The starting design was a 93-residue minibinder that laid its fourth helix across the strands of an exosome protein from Candidatus Woesearchaeota, with the beginning of that helix resting against a helix of the target.

Target sequence: MLEEMKLHNVEIRVFCKPEDNLEKVKNGLLSLVPFDLSKEKIRLNQKNTFGFNEKKIVILSIKLDKQRHVNQFLEKLCNDLTQEQKELIKKQAESRLDNEMLFYLRFDKNKLINETRLWLTDKGDCYHIKLSIASFPRTREKALECVRSIF

Starting binder: QKASHLPLAKQIEEFEKSQGIDSPELKQLIAKLKSSTTRAEAKKNLRDIKRALKEWVESKNSSPTTTYAEKYKRQSPFDLLEAIINYFINSDQ

The predicted pose of the binder on its target:
């Protein structure tokens, strides 16, 4: 059976403010993937932005660019979303897809950290997911078809 | 002697450029920040910059033609920049 590529890659990101608990924020990020980053040789990128007196704003990110990891991530994401959330994402697909065929999802920080629960949000302080949509031909119409086939 | 506000002024300029902000008010506020000689003066100018940036972001996000993708590209970098500004303002050093 042939398996069609749906995504070129996935990038997930969150920032940790000085008042946040870094380990909790990091664990929320790790909860989005169904594998051990170390065993899969995937880098958890950690960037310090501005620091003062040992307190810093930290950006945590993971990029998945191997199809095995992308497919495992996508399977978990679709399993963790409710049917209502999937329908909402599809209803909003036109607005979430940009001109570079990148598709954006954001999940509430507190809900993921404290309740292990996906909750769609418009906030910028969130778990940010960027999906690079693979479509052939590379057109907006085909990319939207791809998004609707994912969710 | 302590943490300088000049790297933060550069980050604000990078945000301005990346978002295509064309605001004489913001340019004037950035200039005042760069010329600040005390931490208290820098903090005051940063509060004014934060207000101006927040108002700009809210105005763009309220547009009926803005998409979710556009909001995300704008809001996420702004929330990070705001957190950095707040960290500087609230620090004693």
């Amino acid at each position: 059976m042939l398996e069609e590529m749906k995504l070129h890659n996935v990038e997930i990101r969150v920032f940790c403010k000085p008042e946040d608990n870094l380990e909790k924020v990091k664990n929320g990020l790790l909860s989005l993937v169904p594998f051990d980053l170390s065993k899969e040789k995937i880098r958890l990128n950690q960037k310090n932005t501005f620091g003062f007196n040992e307190k810093k704003i930290v950006i945590l990110s993971i990029k998945l660019d191997k199809q095995r990891h992308v497919n495992q991530f996508l399977e978990k994401l679709c399993n963790d979303l409710t049917q209502e959330q999937k329908e909402l994402i599809k209803k909003q697909a036109e607005s979430r897809l940009d001109n570079e065929m990148l598709f954006y999802l954001r999940f509430d920080k507190n809900k993921l950290i404290n309740e292990t629960r996906l909750w769609l949000t418009d906030k910028g302080d969130c778990y940010h997911i960027k999906l690079s949509i693979a479509s052939f031909p590379r057109t907006r119409e085909k990319a939207l078809e791809c998004v609707r086939s994912i969710f | 002697q302590k943490a300088s506000h000049l790297p933060l002024a550069k980050q604000i300029e990078e945000f301005e450029k990346s978002q295509g902000i064309d605001s004489p008010e913001l340019k004037q506020l950035i200039a005042k920040l760069k010329s600040s000689t005390t931490r208290a003066e820098a903090k005051k100018n940063l509060r004014d910059i934060k207000r101006a940036l927040k108002e700009w972001v809210e105005s763009k996000n309220s547009s009926p033609t803005t998409t979710y993708a556009e909001k995300y590209k704008r809001q996420s970098p702004f929330d990070l920049l705001e957190a950095i500004i707040n960290y500087f303002i609230n620090s004693d050093q």

All structures and binding effects described here were predicted by computation, and none was measured. Residues belong to the binder unless identified as the target's.

The first design carried Q75D, at a helix 4 glutamine that lay against target G124. Predicted binding after the mutation was better than that of the starting design. The aspartate formed a salt bridge with target R106, and D79 gained one with target K17 while losing two backbone hydrogen bonds. Pairing with these basic residues probably explained the gain, and Q75D was kept.

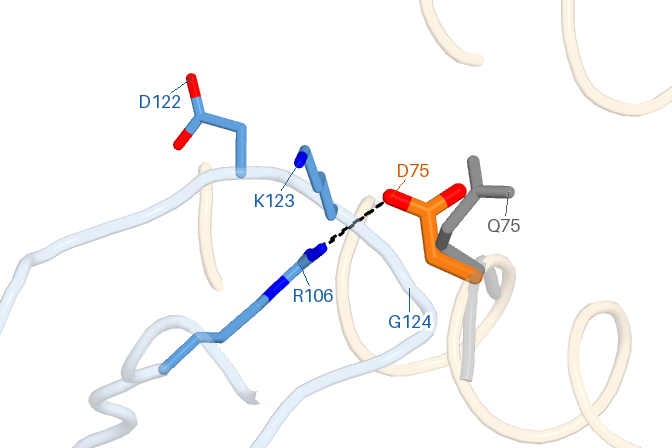
Q75D is shown near target R106 and G124, with the old side chain gray, the new one orange and target residues blue. These views use one predicted model apiece and draw its polar contacts as dashes; the text counts only contacts that most of the models share.

K73N replaced a helix 4 lysine that formed a salt bridge with target D98. With this mutation, recognition of the target was predicted to deteriorate sharply. The binder could no longer be placed reliably, so no new contacts could be assigned. A short, neutral asparagine presumably could not replace the charge pair, and K73 stayed.

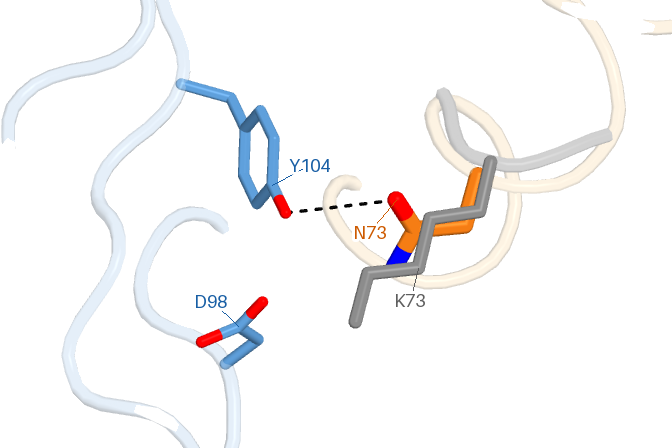
K73N is shown beside target D98 and Y104.

D79G and Y87F were combined in helix 4. D79 paired with target K17 and touched target F15, G124 and D125; Y87 contacted target P18, F52 and K55, hydrogen-bonding to that lysine's backbone. The variant's modelled binding underperformed the best design so far. G79 only grazed target F15, while F87 remained packed but lacked the hydrogen bond. Either loss, or glycine's low helix propensity, could have contributed.

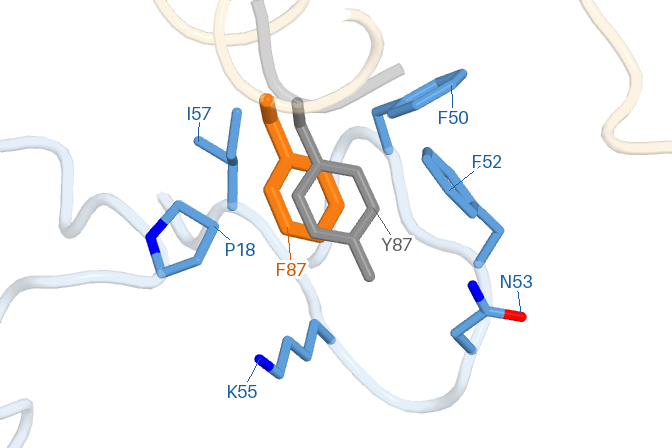
Y87F is shown among target P18, F50, F52 and K55.

Y68L altered the start of helix 4, where tyrosine lay against target Q92, S95 and R96 and hydrogen-bonded to the glutamine. Once leucine was adopted, the binder was predicted to bind more tightly. It retained those neighbours and the backbone hydrogen bonds to target S95, suggesting that a compact hydrophobic group fitted well without the side-chain bond. Y68L was carried forward with Q75D.

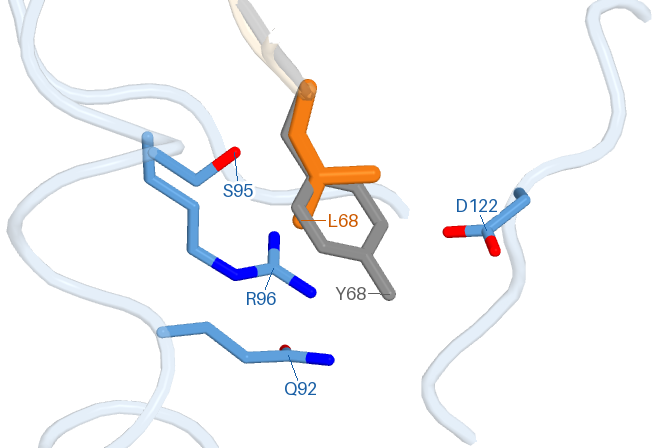
Y68L is shown against target Q92, S95 and R96.

The next design paired D79H, at the partner of target K17, with S91E, at a loop serine touching target F52. Computed binding was on par with the best design so far. H79 lost the salt bridge but still touched target F15 and G124, and E91 hydrogen-bonded to target N53. Gains and losses may have cancelled, and neither mutation was kept.

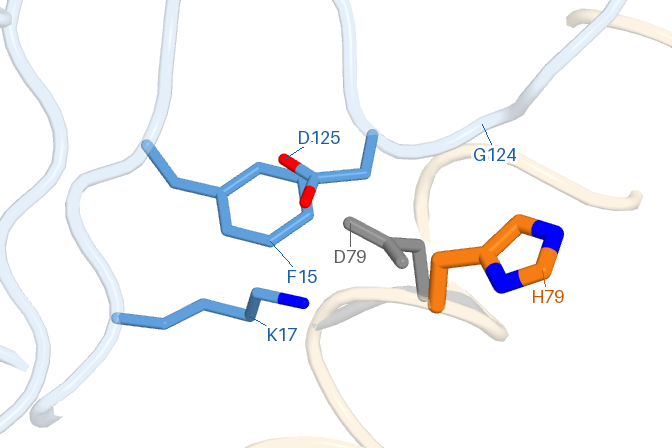
D79H is shown with target F15, K17, G124 and D125.

Q11R and S76E changed a helix 1 glutamine that brushed target F50 and a helix 4 serine that hydrogen-bonded to target R106 and H128. With both made, predicted recognition improved. R11 hydrogen-bonded to the backbone of target T49, while E76 formed a salt bridge with target R13 and lay against target F15 and H128. The longer side chains plausibly reached new partners, although their contributions were not separated. Both were retained.

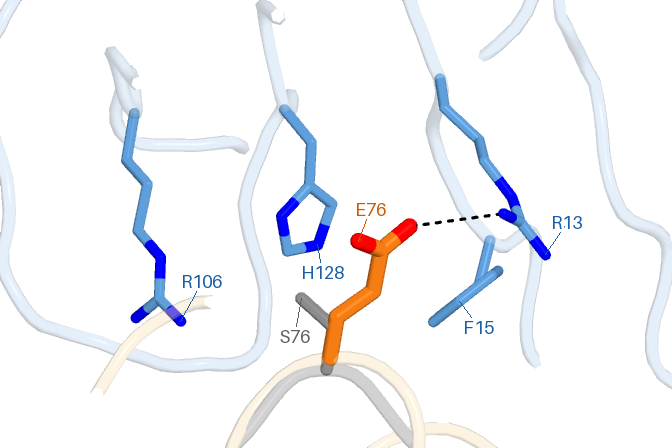
S76E is shown among target R13, F15, R106 and H128.

Y72H replaced a helix 4 tyrosine that rested on target Y104 and R106 and hydrogen-bonded to target D122. The variant's modelled binding paralleled the best design so far. Histidine preserved the packing and bonded to target H128 instead, apparently an even exchange between polar rings. Y72 stayed.

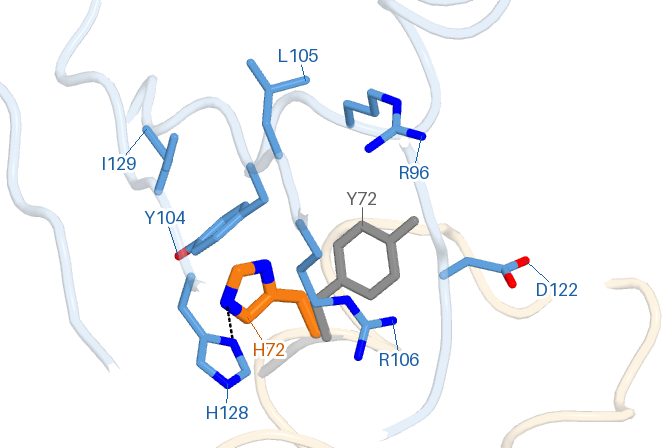
Y72H is shown with target Y104, R106, D122 and H128.

Q1G changed the N-terminal residue, which had no lasting contact with the target. With glycine there, the binder was predicted to bind as before. Glycine likewise found no partner, which probably explained the neutral result, and it was not kept.

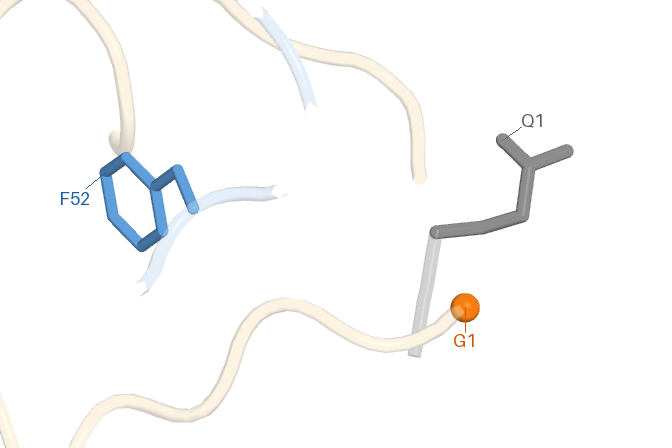
Q1G is shown with target F52.

Y87V removed a ring that now lay against target P18, F50 and F52. Predicted binding afterwards matched that of the best design so far. Valine touched target P18, K55 and I57, and L80 and A83 also reached that isoleucine. This repacking may have compensated for the ring, but the mutation was not carried forward.

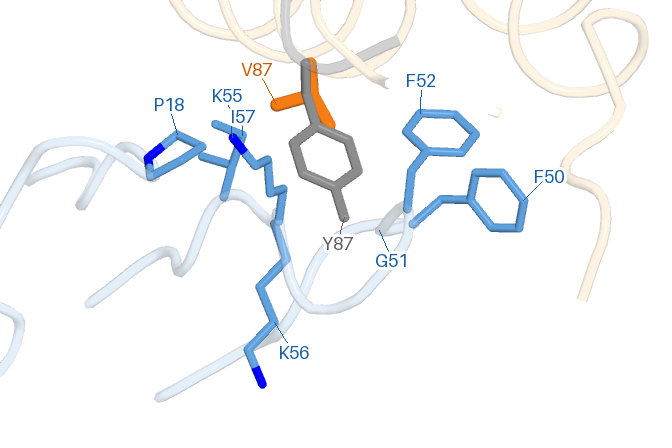
Y87V is shown among target P18, F52, K55 and I57.

Y87V was then combined with R39F, at a helix 3 arginine without a regular target partner. Recognition was predicted to continue unaltered. F39 reached target F52, and V87 contacted all of the tyrosine's neighbours plus target K55 and I57. The contacts did not explain why this extra packing brought no gain, and the pair was set aside.

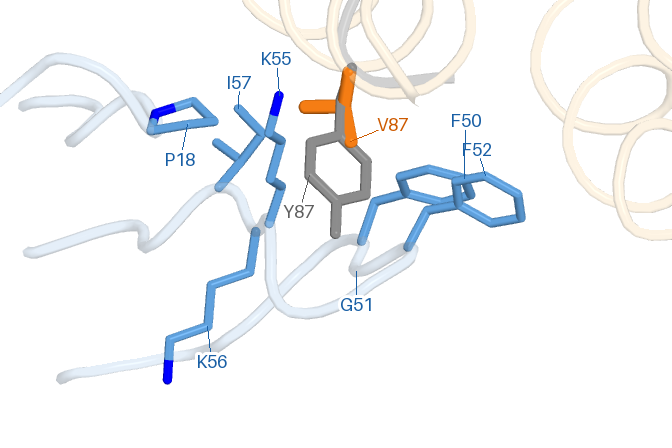
Y87V is shown with target P18, F50, F52, K55 and I57.

R11D and L80W changed the arginine bonded to target T49 and a helix 4 leucine seated on target F15 and I59. In computed binding, the variant underperformed the best design so far. D11 lost contact, while W80 added target I57 and I84 lost target F50. Crowding by tryptophan or the charge reversal could have been responsible.

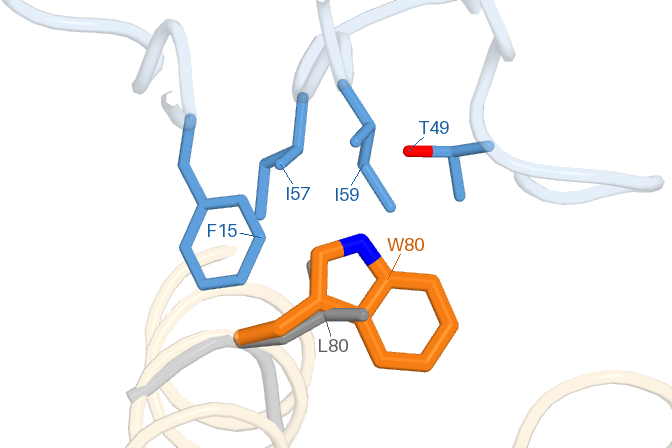
L80W is shown against target F15, I57 and I59.

L68G removed the side chain lying on target Q92, S95 and R96. Once glycine was in place, the binder was predicted to bind more loosely. The backbone hydrogen bonds to target S95 survived, but the packing vanished, suggesting that those bonds needed the support of a side chain.

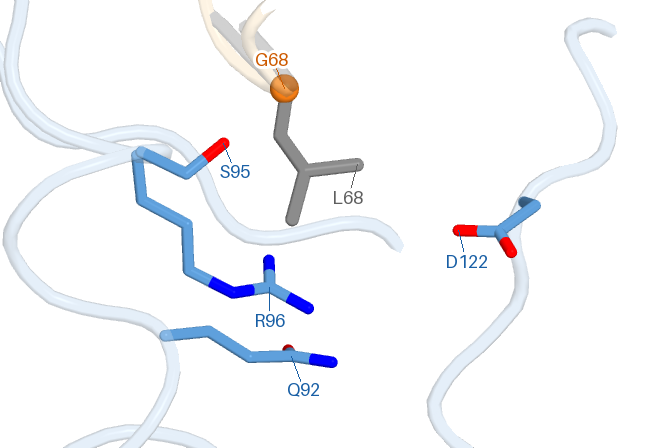
L68G is shown beside target Q92, S95 and R96.

A69Y and L80Q were made together in helix 4, where alanine touched target R96, D98 and Y104 and leucine touched target F15 and I59. Predicted binding was worse than that of the best design so far. Y69 added target L97, Q80 lost target I59, and D79 lost its salt bridge. Bulk at position 69, polarity at position 80, or both may have unsettled the helix.

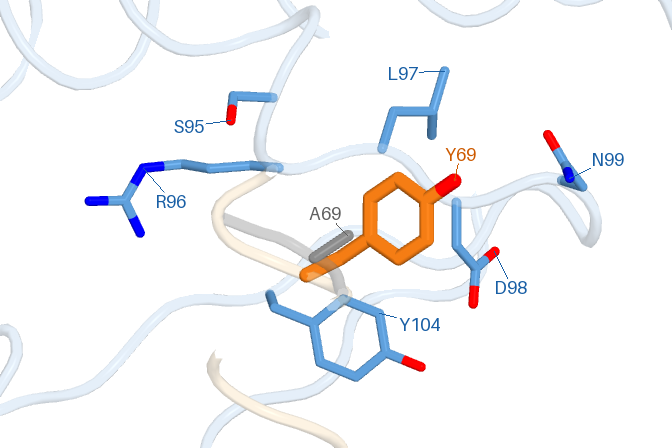
A69Y is shown among target R96, L97, D98 and Y104.

L68W enlarged the residue facing target Q92, S95 and R96. With this mutation, modelled recognition deteriorated. Tryptophan additionally reached target D122, but Y72 lost its hydrogen bonds to target R106 and D122. The large ring probably disturbed its neighbour, consistent with leucine also surpassing tyrosine here.

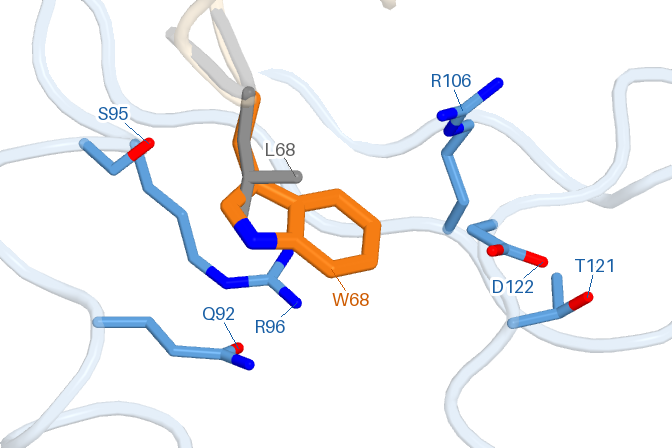
L68W is shown with target Q92, S95, R96 and D122.

P7I, at a helix 1 proline with no consistent target contact, was paired with Y72H, at the ring resting on target Y104 and R106. The variant's predicted binding paralleled the best design so far. I7 stayed unengaged and H72 again bonded to target H128, so the rings again appeared interchangeable. Neither mutation was kept.

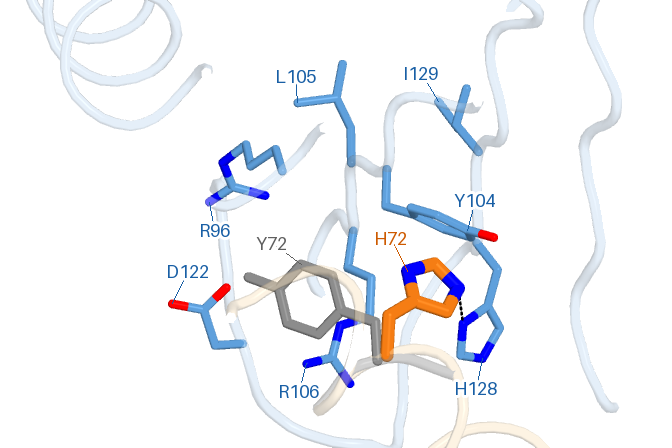
Y72H is shown beside target Y104, R106 and H128.

L80A shortened the leucine on target F15 and I59. With alanine adopted, the binder was predicted to bind far more loosely. A80 no longer reached target I59, and D79 lost its contacts with target F15 and K17. The leucine therefore seemed both to fill a hydrophobic patch and to position its neighbour.

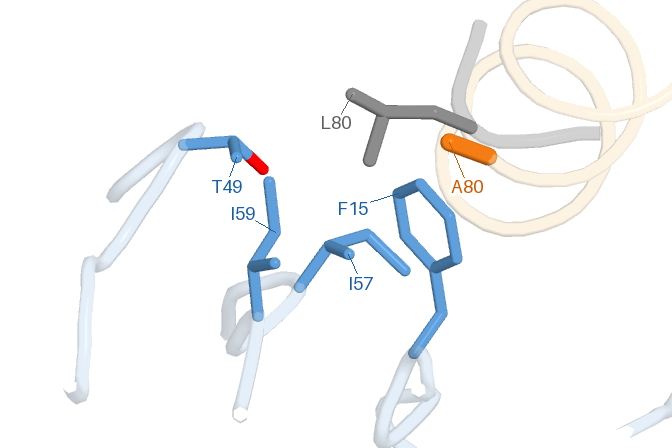
L80A is shown against target F15, I57 and I59.

The best design overall carried Q11R, Y68L, Q75D and S76E. Its interface was confidently modelled, and its predicted binding was far better than that of the starting design.

Final binder: QKASHLPLAKRIEEFEKSQGIDSPELKQLIAKLKSSTTRAEAKKNLRDIKRALKEWVESKNSSPTTTLAEKYKRDEPFDLLEAIINYFINSDQ

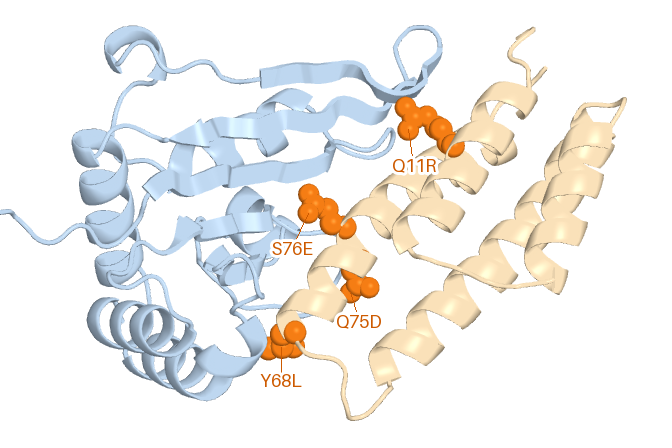
The final complex is shown with the target pale blue, the binder pale orange and the mutated side chains as orange spheres.

Against this target, the predictions favored an interface carried by helix 4, with charges complementing the surface: K73 opposite target D98, and D75 opposite target R106. E76 opposite target R13 fitted that pattern, although it was tested only alongside R11. They also favored medium-sized hydrophobic side chains, with L68 against the target helix and L80 on target F15 and I59. Position 72 accepted tyrosine or histidine, and position 87 tyrosine or valine. The clearest changes to avoid were removing the charge pair at position 73 and shortening L80, followed by glycine or a large aromatic ring at position 68. Paired mutations suggested, less directly, keeping position 69 small and avoiding glycine at 79 and bulky or polar residues at 80.